User: The target is translationally-controlled tumor protein homolog.

Target sequence: MKIYKDLLTGDEMFTDSYPMKLVDDCIYEVTGKHVTRKVGDIVLAGANPSAEEADEGTEDAAESGVDIVLNQRLSEIGFLQDKKQFQGWLKDYMKLLSKKLEEQSPDKVADFKKRIQPAVVKLMQRHGDFQFFTGESMNAAEGMVAMCEYRNIGGVDTPIMSFFKDGLIEEKV

Starting minibinder: GKERVERMLGDILEKLMKLIEENPEFAVKNFDDVVDIVVDIVKLMESVASGEDIDVVEKETKALLKKVDEFIKKGDEEKARRQ

Backbone model:
Amino acid sequence: MKIYKDLLTGDEMFTDSYPMKLVDDCIYEVTGKHVTRKVGDIVLAGANPSAEEADEGTEDAAESGVDIVLNQRLSEIGFLQDKKQFQGWLKDYMKLLSKKLEEQSPDKVADFKKRIQPAVVKLMQRHGDFQFFTGESMNAAEGMVAMCEYRNIGGVDTPIMSFFKDGLIEEKV
Amino acid sequence: GKERVERMLGDILEKLMKLIEENPEFAVKNFDDVVDIVVDIVKLMESVASGEDIDVVEKETKALLKKVDEFIKKGDEEKARRQ
């Protein structure tokens, strides 16, 4: 199993257990699904059967959302729904990532900059299509932000989460 | 009017995309400037859509077009010098 971690923060963003494809040699599109499920053992272990039944499952803590978000403990960021905030974030992130790559792999920075420029254009134009998520550390200032959109696939509105390939490091476990 | 300014912004974006494709060394060298130009184009597109004073937006759009034309020309001159 491969874990894809944020190069800058170390946050686990997704794994190879999800269907995924590489777009424009710079964006991973990772396919999720909308789920509703029981929250882990702690909630159930504290449940009184009589109280739980009488409470009609209000104490049956259920979570719903995109499986990738739930499994990887990603957090939605409301402030990036503002276009100016997103523009500023993306501009700053491109600088941060470029700097990190120059320190780590200077011979590959020119290729990164070449490949990523068309993607920046598309992302800026499509801002309104996305919901935005940080990794578990909630560090949007110094880390990647995942972009979630919905596509109709086979009659099902399917969440597709986009991640910057060059901002990820792979860990084999 | 609005329709004319929208067409101008589309043309500016097309010119920038062409620069990126046809003069990638210059685009890479000037990465921050390319990103700034993209932000400027998107801001003006939003200004048109939001109904800001179209005469002001058109003036700013013409200034951006001039800036992008000069940027492309600089790239063409540098590319010719490399030959």
């Amino acid at each position: 199993m491969k874990i894809y971690k944020d190069l800058l923060t170390g946050d686990e963003m997704f794994t190879d257990s999800y269907p995924m494809k590489l777009v424009d040699d710079c964006i991973y599109e990772v396919t999720g699904k909308h789920v509703t499920r029981k929250v882990g053992d702690i909630v159930l272990a504290g449940a009184n059967p009589s109280a739980e039944e009488a409470d009609e499952g209000t104490e049956d803590a259920a979570e719903s959302g995109v499986d990738i978000v739930l499994n990887q403990r990603l957090s939605e960021i409301g402030f990036l729904q503002d276009k100016k905030q997103f523009q500023g974030w993306l501009k700053d992130y491109m600088k941060l990532l470029s700097k990190k790559l120059e320190e780590q792999s200077p011979d590959k920075v020119a290729d990164f900059k070449k490949r990523i420029q068309p993607a920046v254009v598309k992302l800026m134009q499509r801002h309104g299509d996305f919901q935005f998520f940080t990794g578990e550390s909630m560090n949007a200032a110094e880390g990647m932000v995942a972009m979630c959109e919905y596509r109709n696939i086979g009659g099902v509105d399917t969440p597709i989460m986009s991640f910057f390939k060059d901002g990820l490091i792979e860990e084999k476990v | 009017g609005k329709e004319r300014v929208e067409r101008m912004l589309g043309d500016i974006l097309e010119k920038l995309m062409k620069l990126i494709e046809e003069n990638p060394e210059f685009a890479v060298k000037n990465f921050d400037d390319v990103v700034d130009i993209v932000v400027d184009i998107v801001k003006l597109m939003e200004s048109v859509a939001s109904g800001e004073d179209i005469d002001v937006v058109e003036k700013e759009t013409k200034a951006l077009l001039k800036k992008v034309d000069e940027f492309i020309k600089k790239g063409d001159e540098e590319k010719a010098r490399r030959q």

All structures and outcomes here are computed predictions, with nothing measured in a lab.

What would you expect the binder mutation E46Q to do to binding, if anything?

Reply: Probably nothing. Glutamate and glutamine both rest against the target's Lys83, so the negative charge seems dispensable. The starting design remains the reference.

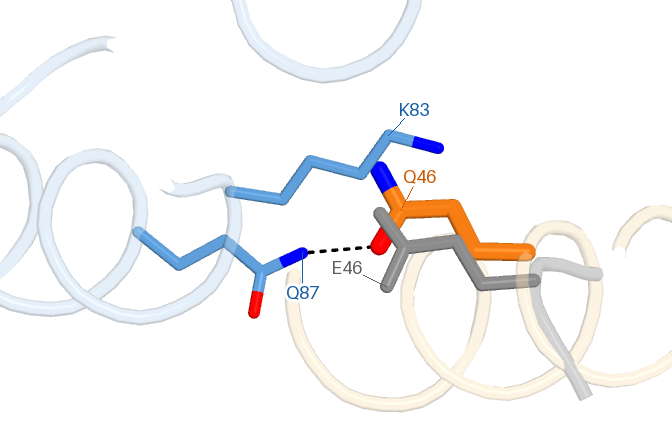
E46Q beside target Lys83 and Gln87, with the old side chain gray, the new one orange and target residues blue. In every panel, a dashed line is a polar contact in that particular model; a bond that most other predictions lack is treated as absent in the text.

User: Is I20Y/F31S an improvement or a regression over the reference?

Reply: A large predicted regression. In the reference, Ile20 touches target Gln117 and Pro118, while Phe31 sits among target Met94, Lys113, Ile116 and Gln117. The variant cannot be placed reliably. Losing the ring is a plausible cause, but the bulkier Tyr20 could also contribute.

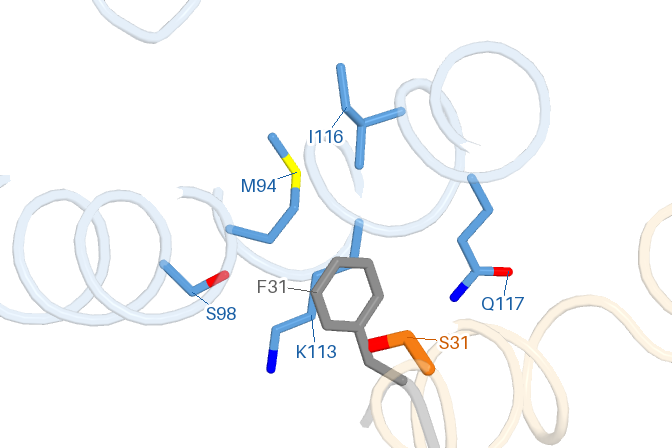
F31S laid onto the reference pose, near target Met94, Lys113, Ile116 and Gln117.

User: Should I prioritize V38L/K43H when choosing which binders to make?

Reply: Yes, predicted binding rises sharply, and this becomes the reference. On binder helix 3, Val38 touches target Val121 and Met124, whereas the longer leucine meets Gln117 and Val121. Position 43 only grazes target Gln87 either way. Binder Phe31, Asp32 and Val39 gain contacts with target Ser98, Lys95 and Lys91, respectively. The helix may sit more snugly, though neither mutation can be credited alone.

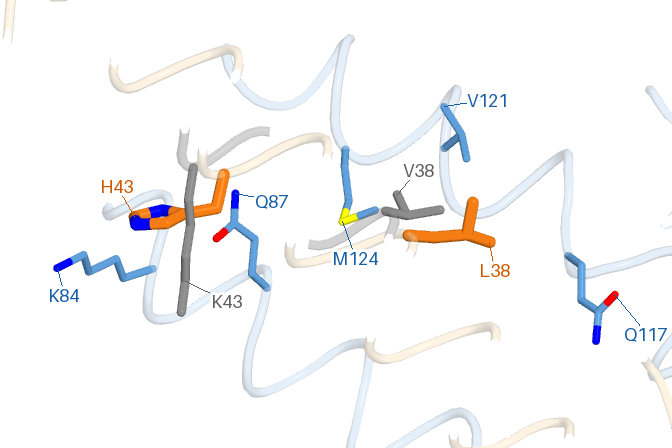
V38L/K43H with target Gln87, Gln117, Val121 and Met124.

User: Does F26Y favor binding or disfavor it?

Reply: Neither, by prediction. Neither ring keeps contact with the target from this helix 2 position, so the added hydroxyl probably has nothing there to engage.

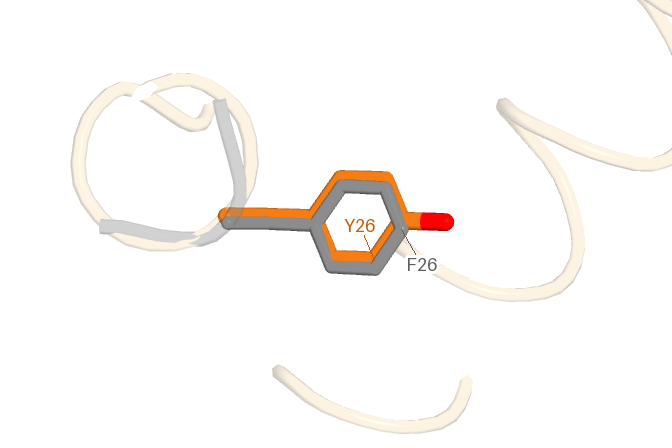
F26Y, with no target residue close enough to draw.

User: Up, down or flat: how does V39Q affect binding?

Reply: Far down, in the prediction. Val39, on helix 3, lies against target Gln87, Lys91 and Met124. Glutamine keeps Gln87 and hydrogen-bonds to Lys91, but gives up Met124. Binder Met17 gains target Val121, while Phe31 loses target Ser98. The hydrogen bond apparently cannot repay the lost nonpolar packing.

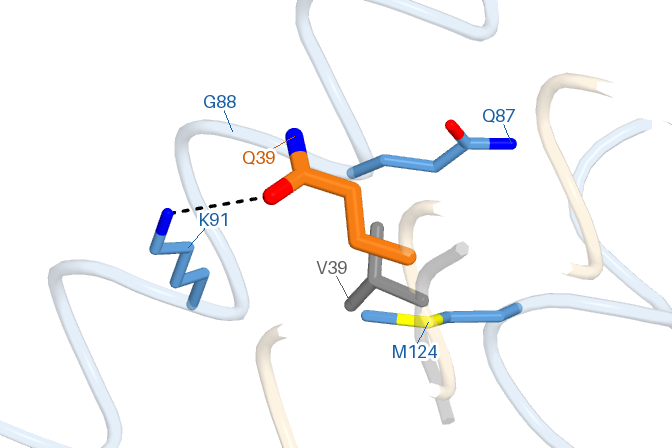
V39Q among target Gln87, Lys91 and Met124.

User: Does the binder bind better with F31L?

Reply: No, it is predicted to bind much worse. Phe31, on helix 3, nestles among target Met94, Ser98, Lys113, Ile116 and Gln117, and with leucine no dependable pose emerges. Since leucine is also hydrophobic, this single mutation suggests that the site needs the ring's size and flat shape.

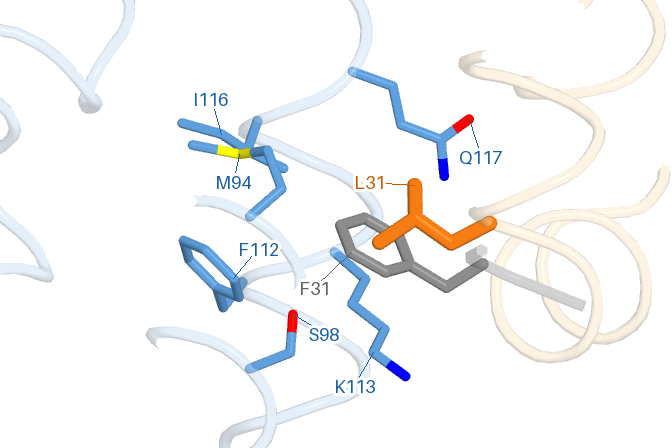
F31L among target Met94, Ser98, Lys113, Ile116 and Gln117.

User: What would you expect V28Y to do to binding strength?

Reply: The prediction is a marked weakening. Val28, on helix 2, contacts target Ala110, Lys113 and Lys114. Tyrosine trades Lys114 for Val109 and adds a backbone hydrogen bond to Lys113, but binder Ala27 loses its backbone hydrogen bond to target Gln117. The large ring may keep helix 2 from seating properly.

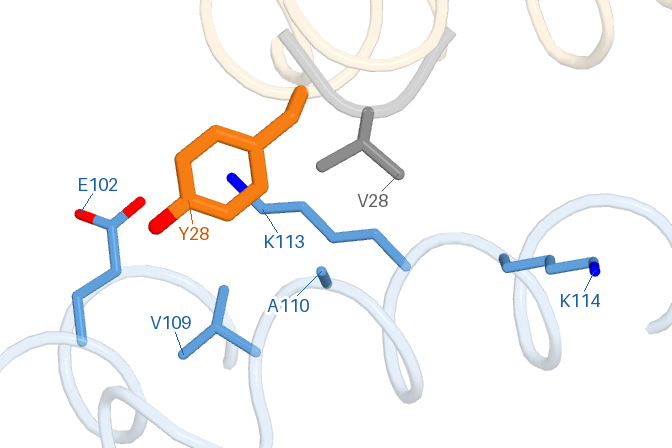
V28Y near target Val109, Ala110, Lys113 and Lys114.

User: Is V35W an improvement or a regression?

Reply: A large regression, as modelled. Val35, on helix 3, touches target Lys91, and tryptophan also reaches Leu90, Val120 and Met124. However, the pose shifts. Despite new contacts, including a salt bridge from binder Glu21 to target Lys114, binder Ala27, Val28 and Phe31 lose target Gln117, Ala110 and Met94, respectively. The indole seems to make room for itself at their expense.

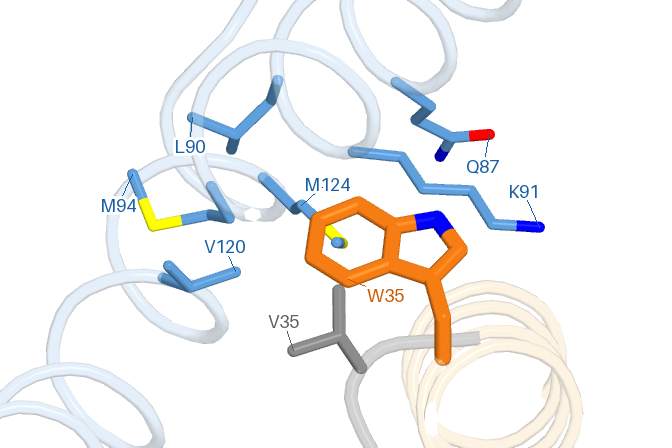
V35W with target Leu90, Lys91, Val120 and Met124.

User: Should I prioritize V28K/V34I?

Reply: No, expected binding falls steeply. In the reference, Val28 lies against target Ala110, Lys113 and Lys114, and Val34 against target Gln117. The variant's placement is uncertain. A lysine beside two target lysines could be repelled, but crowding by Ile34 cannot be excluded.

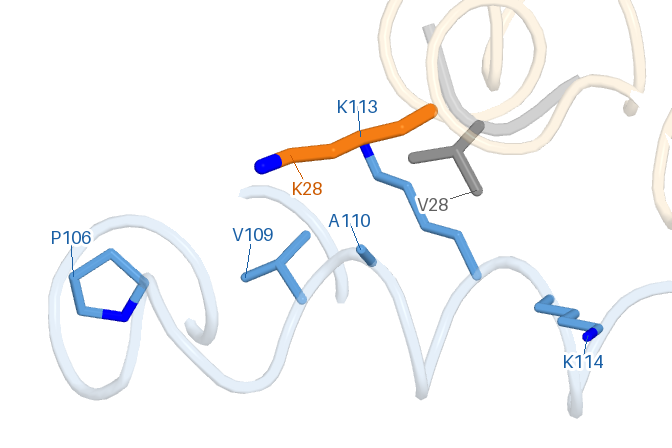
V28K near target Ala110, Lys113 and Lys114.

User: Does V35I favor binding or disfavor it?

Reply: It favors predicted binding and joins the reference. Isoleucine keeps valine's contact with target Lys91 and extends to Met94, which binder Phe31 also touches. One extra carbon appears to fill out this nonpolar patch without the disruption tryptophan brings.

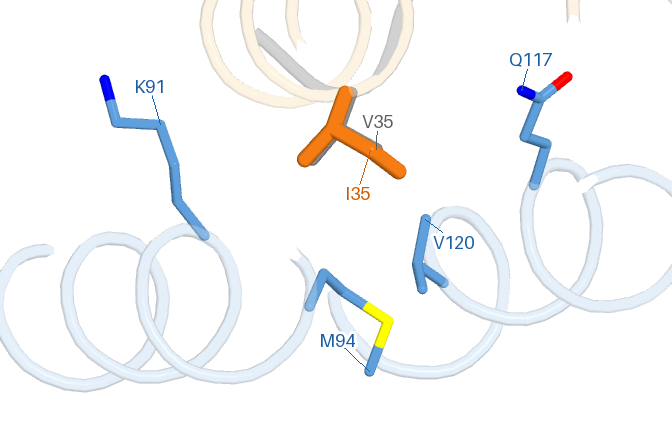
V35I beside target Lys91, Met94 and Val120.

User: Up, down or flat for A27L/F31E?

Reply: Predicted binding goes far down. In the reference, Ala27 hydrogen-bonds through its backbone to target Gln117, and Phe31 occupies the site around target Met94 and Ile116. The variant has no trustworthy pose. Burying a carboxylate there would probably be costly, though the effect of Leu27 is not separated.

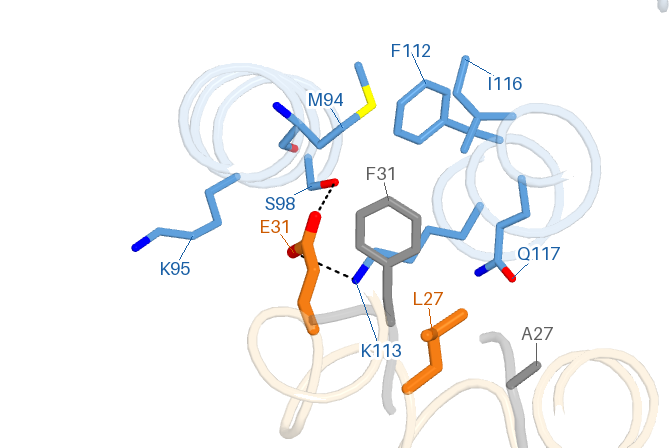
A27L/F31E with target Met94, Lys113, Ile116 and Gln117.

User: Is binding better with L38I?

Reply: No, it is computed to be about the same, so Leu38 stays. Leucine touches target Gln117 and Val121, while isoleucine touches Val120 and Val121. The two isomers seem to offer comparable packing.

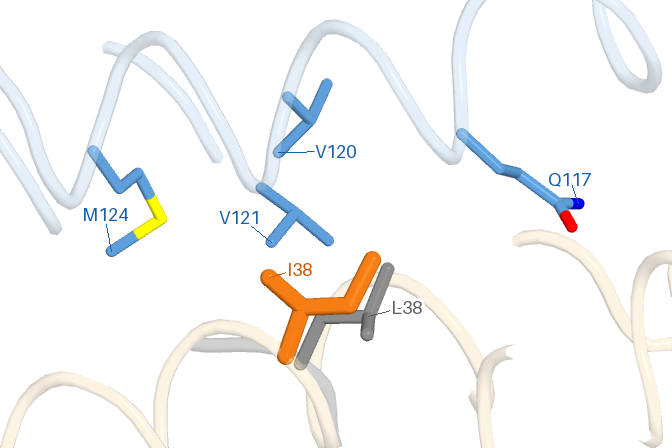
L38I near target Gln117, Val120 and Val121.

User: What, if anything, would you expect from F31I/D36S?

Reply: Much weaker predicted binding. The variant removes both the ring lying against target Met94 and Ile116 and the carboxylate that forms a salt bridge with target Lys95. Its pose is too uncertain to interpret. The result echoes F31L, but either loss could matter.

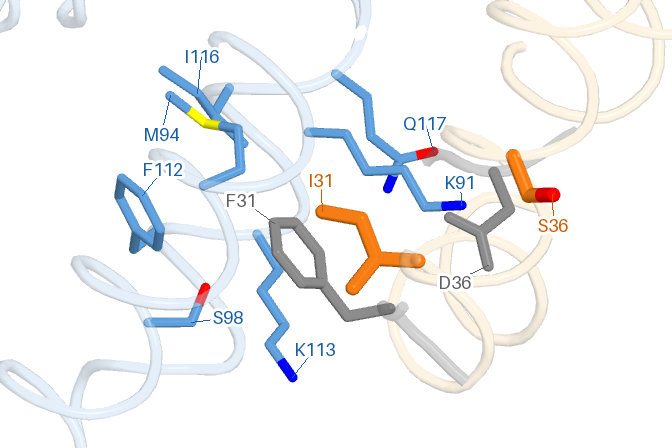
F31I/D36S with target Lys91, Met94, Lys113 and Ile116.

User: Is V34L/I35E an improvement or a regression?

Reply: A severe predicted regression. In the reference, Val34 meets target Gln117, and Ile35 meets target Lys91 and Met94. No reliable arrangement emerges for the variant. Glutamate may suit methionine and lysine's hydrocarbon stem poorly, despite the nearby positive charge, although Leu34 may share the blame.

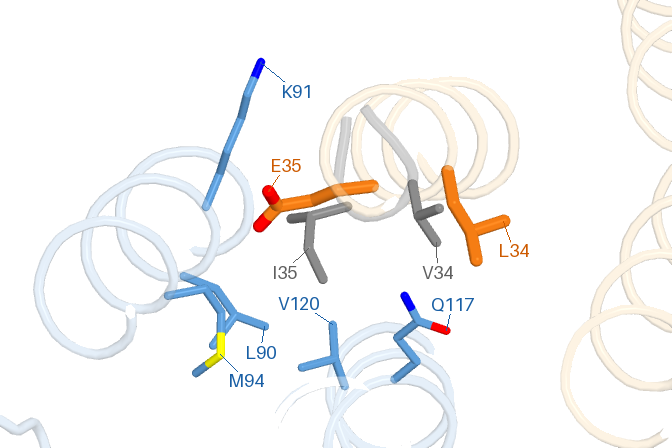
V34L/I35E near target Lys91, Met94 and Gln117.

User: Should I give V56E priority?

Reply: There is no particular reason to, as predicted binding is essentially unchanged. On helix 4, neither valine nor glutamate makes lasting contact with the target, which probably explains the tolerance.

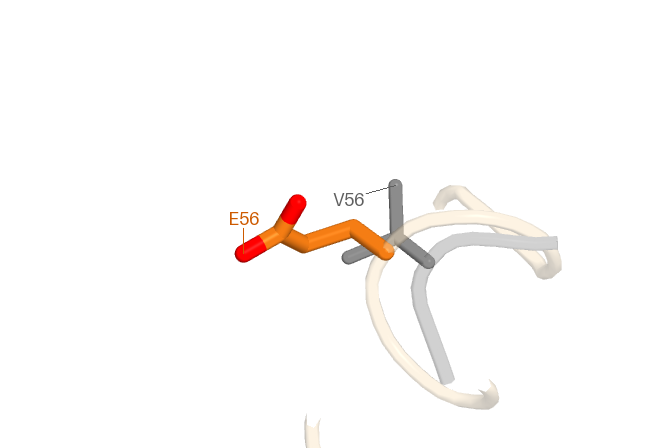
V56E, with no target residue within drawing range.

User: Does V42F favor or disfavor binding?

Reply: It favors modelled binding and is carried into the reference. Val42, on helix 3, reaches only target Met124, whereas phenylalanine spans Gln87, Val121, Met124 and Gln125. Binder His43 gains hydrogen bonds to target Gln87, and Ile20 gains target Pro118. Meanwhile, binder Leu38, Val39 and Glu46 lose contacts with target Gln117, Met124 and Gln87, respectively. The ring's broader coverage plausibly outweighs those losses.

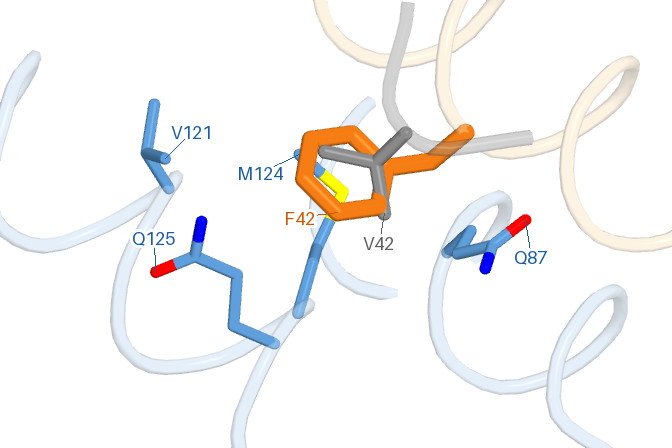
V42F among target Gln87, Val121, Met124 and Gln125.

User: Does H43Q send binding up or down, or leave it flat?

Reply: Flat, by prediction, so His43 stays. Both side chains lie against target Lys84 and Gln87. Glutamine replaces the hydrogen bonds to Gln87 with one to the Lys84 backbone, and binder Ile20 loses target Pro118. It looks like a roughly even polar exchange.

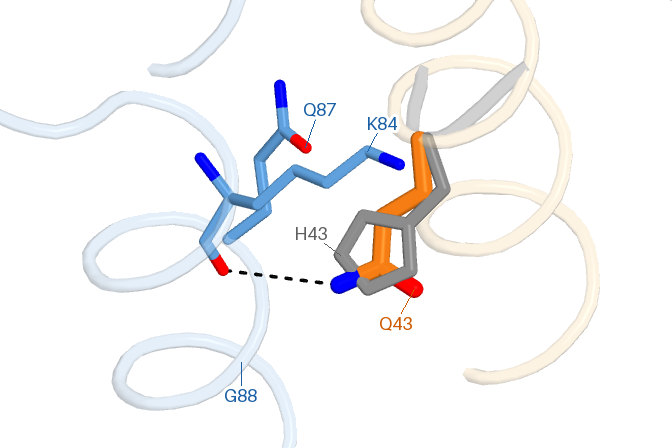
H43Q beside target Lys84, Gln87 and Gly88.

User: Does the binder bind better with F42I?

Reply: No, it is predicted to bind worse. Isoleucine keeps target Met124 and Gln125 but misses Gln87 and Val121. Binder Val39 and Glu46 regain their contacts, while Met17 loses target Val121, Ile20 loses target Pro118, and His43 loses its backbone hydrogen bond to target Gln87. Like valine, isoleucine seems too small to span this surface.

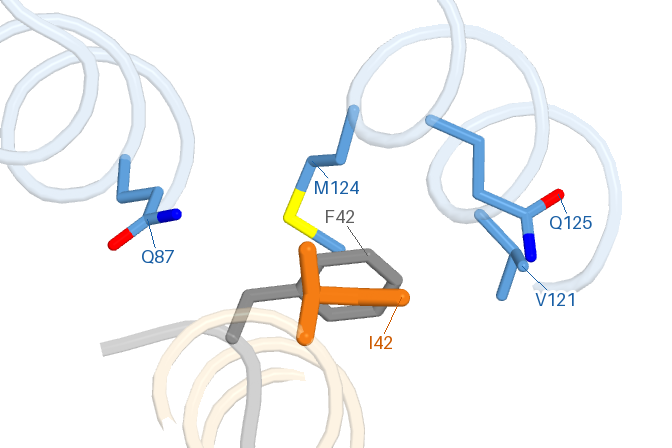
F42I with target Gln87, Val121, Met124 and Gln125.

User: Which design is best overall, and what does this target want from a binder?

Reply: The best carries V35I/V38L/V42F/K43H. It has a confidently modelled interface and is predicted to bind far better than the start.

Its sequence: GKERVERMLGDILEKLMKLIEENPEFAVKNFDDVIDILVDIFHLMESVASGEDIDVVEKETKALLKKVDEFIKKGDEEKARRQ

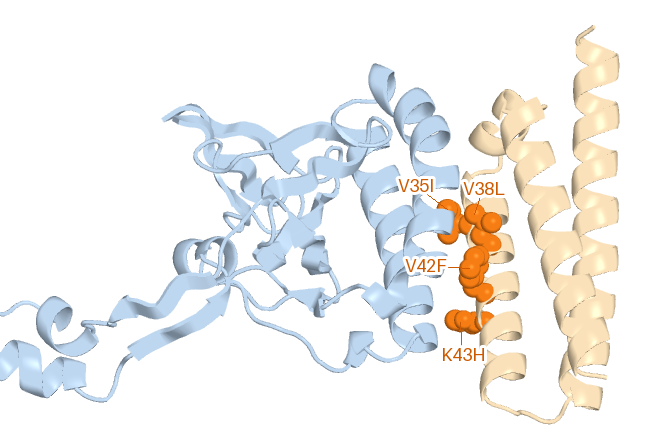
The whole complex, with the target pale blue, the binder pale orange and side chains that differ from the start as orange spheres.

The predictions favor a nonpolar face on binder helix 3, sized to fit the target's helices. They prefer phenylalanine at 31, against target Met94 and Ile116, and at 42, across target Val121 and Met124. Between those rings, branched aliphatic side chains do best: isoleucine at 35, leucine or isoleucine at 38, and valine at 39. On helix 2, they favor a compact Val28 with the Ala27 backbone hydrogen-bonded to target Gln117.

They disfavor smaller side chains at 31 or 42, bulky aromatics at 28 or 35, and glutamine at 39. Charges at 28, 31 and 35 also look risky, although that evidence comes only from paired mutations. There is more freedom at 43 and 46, which both accept glutamine, and at 26 and 56, which sit outside the interface.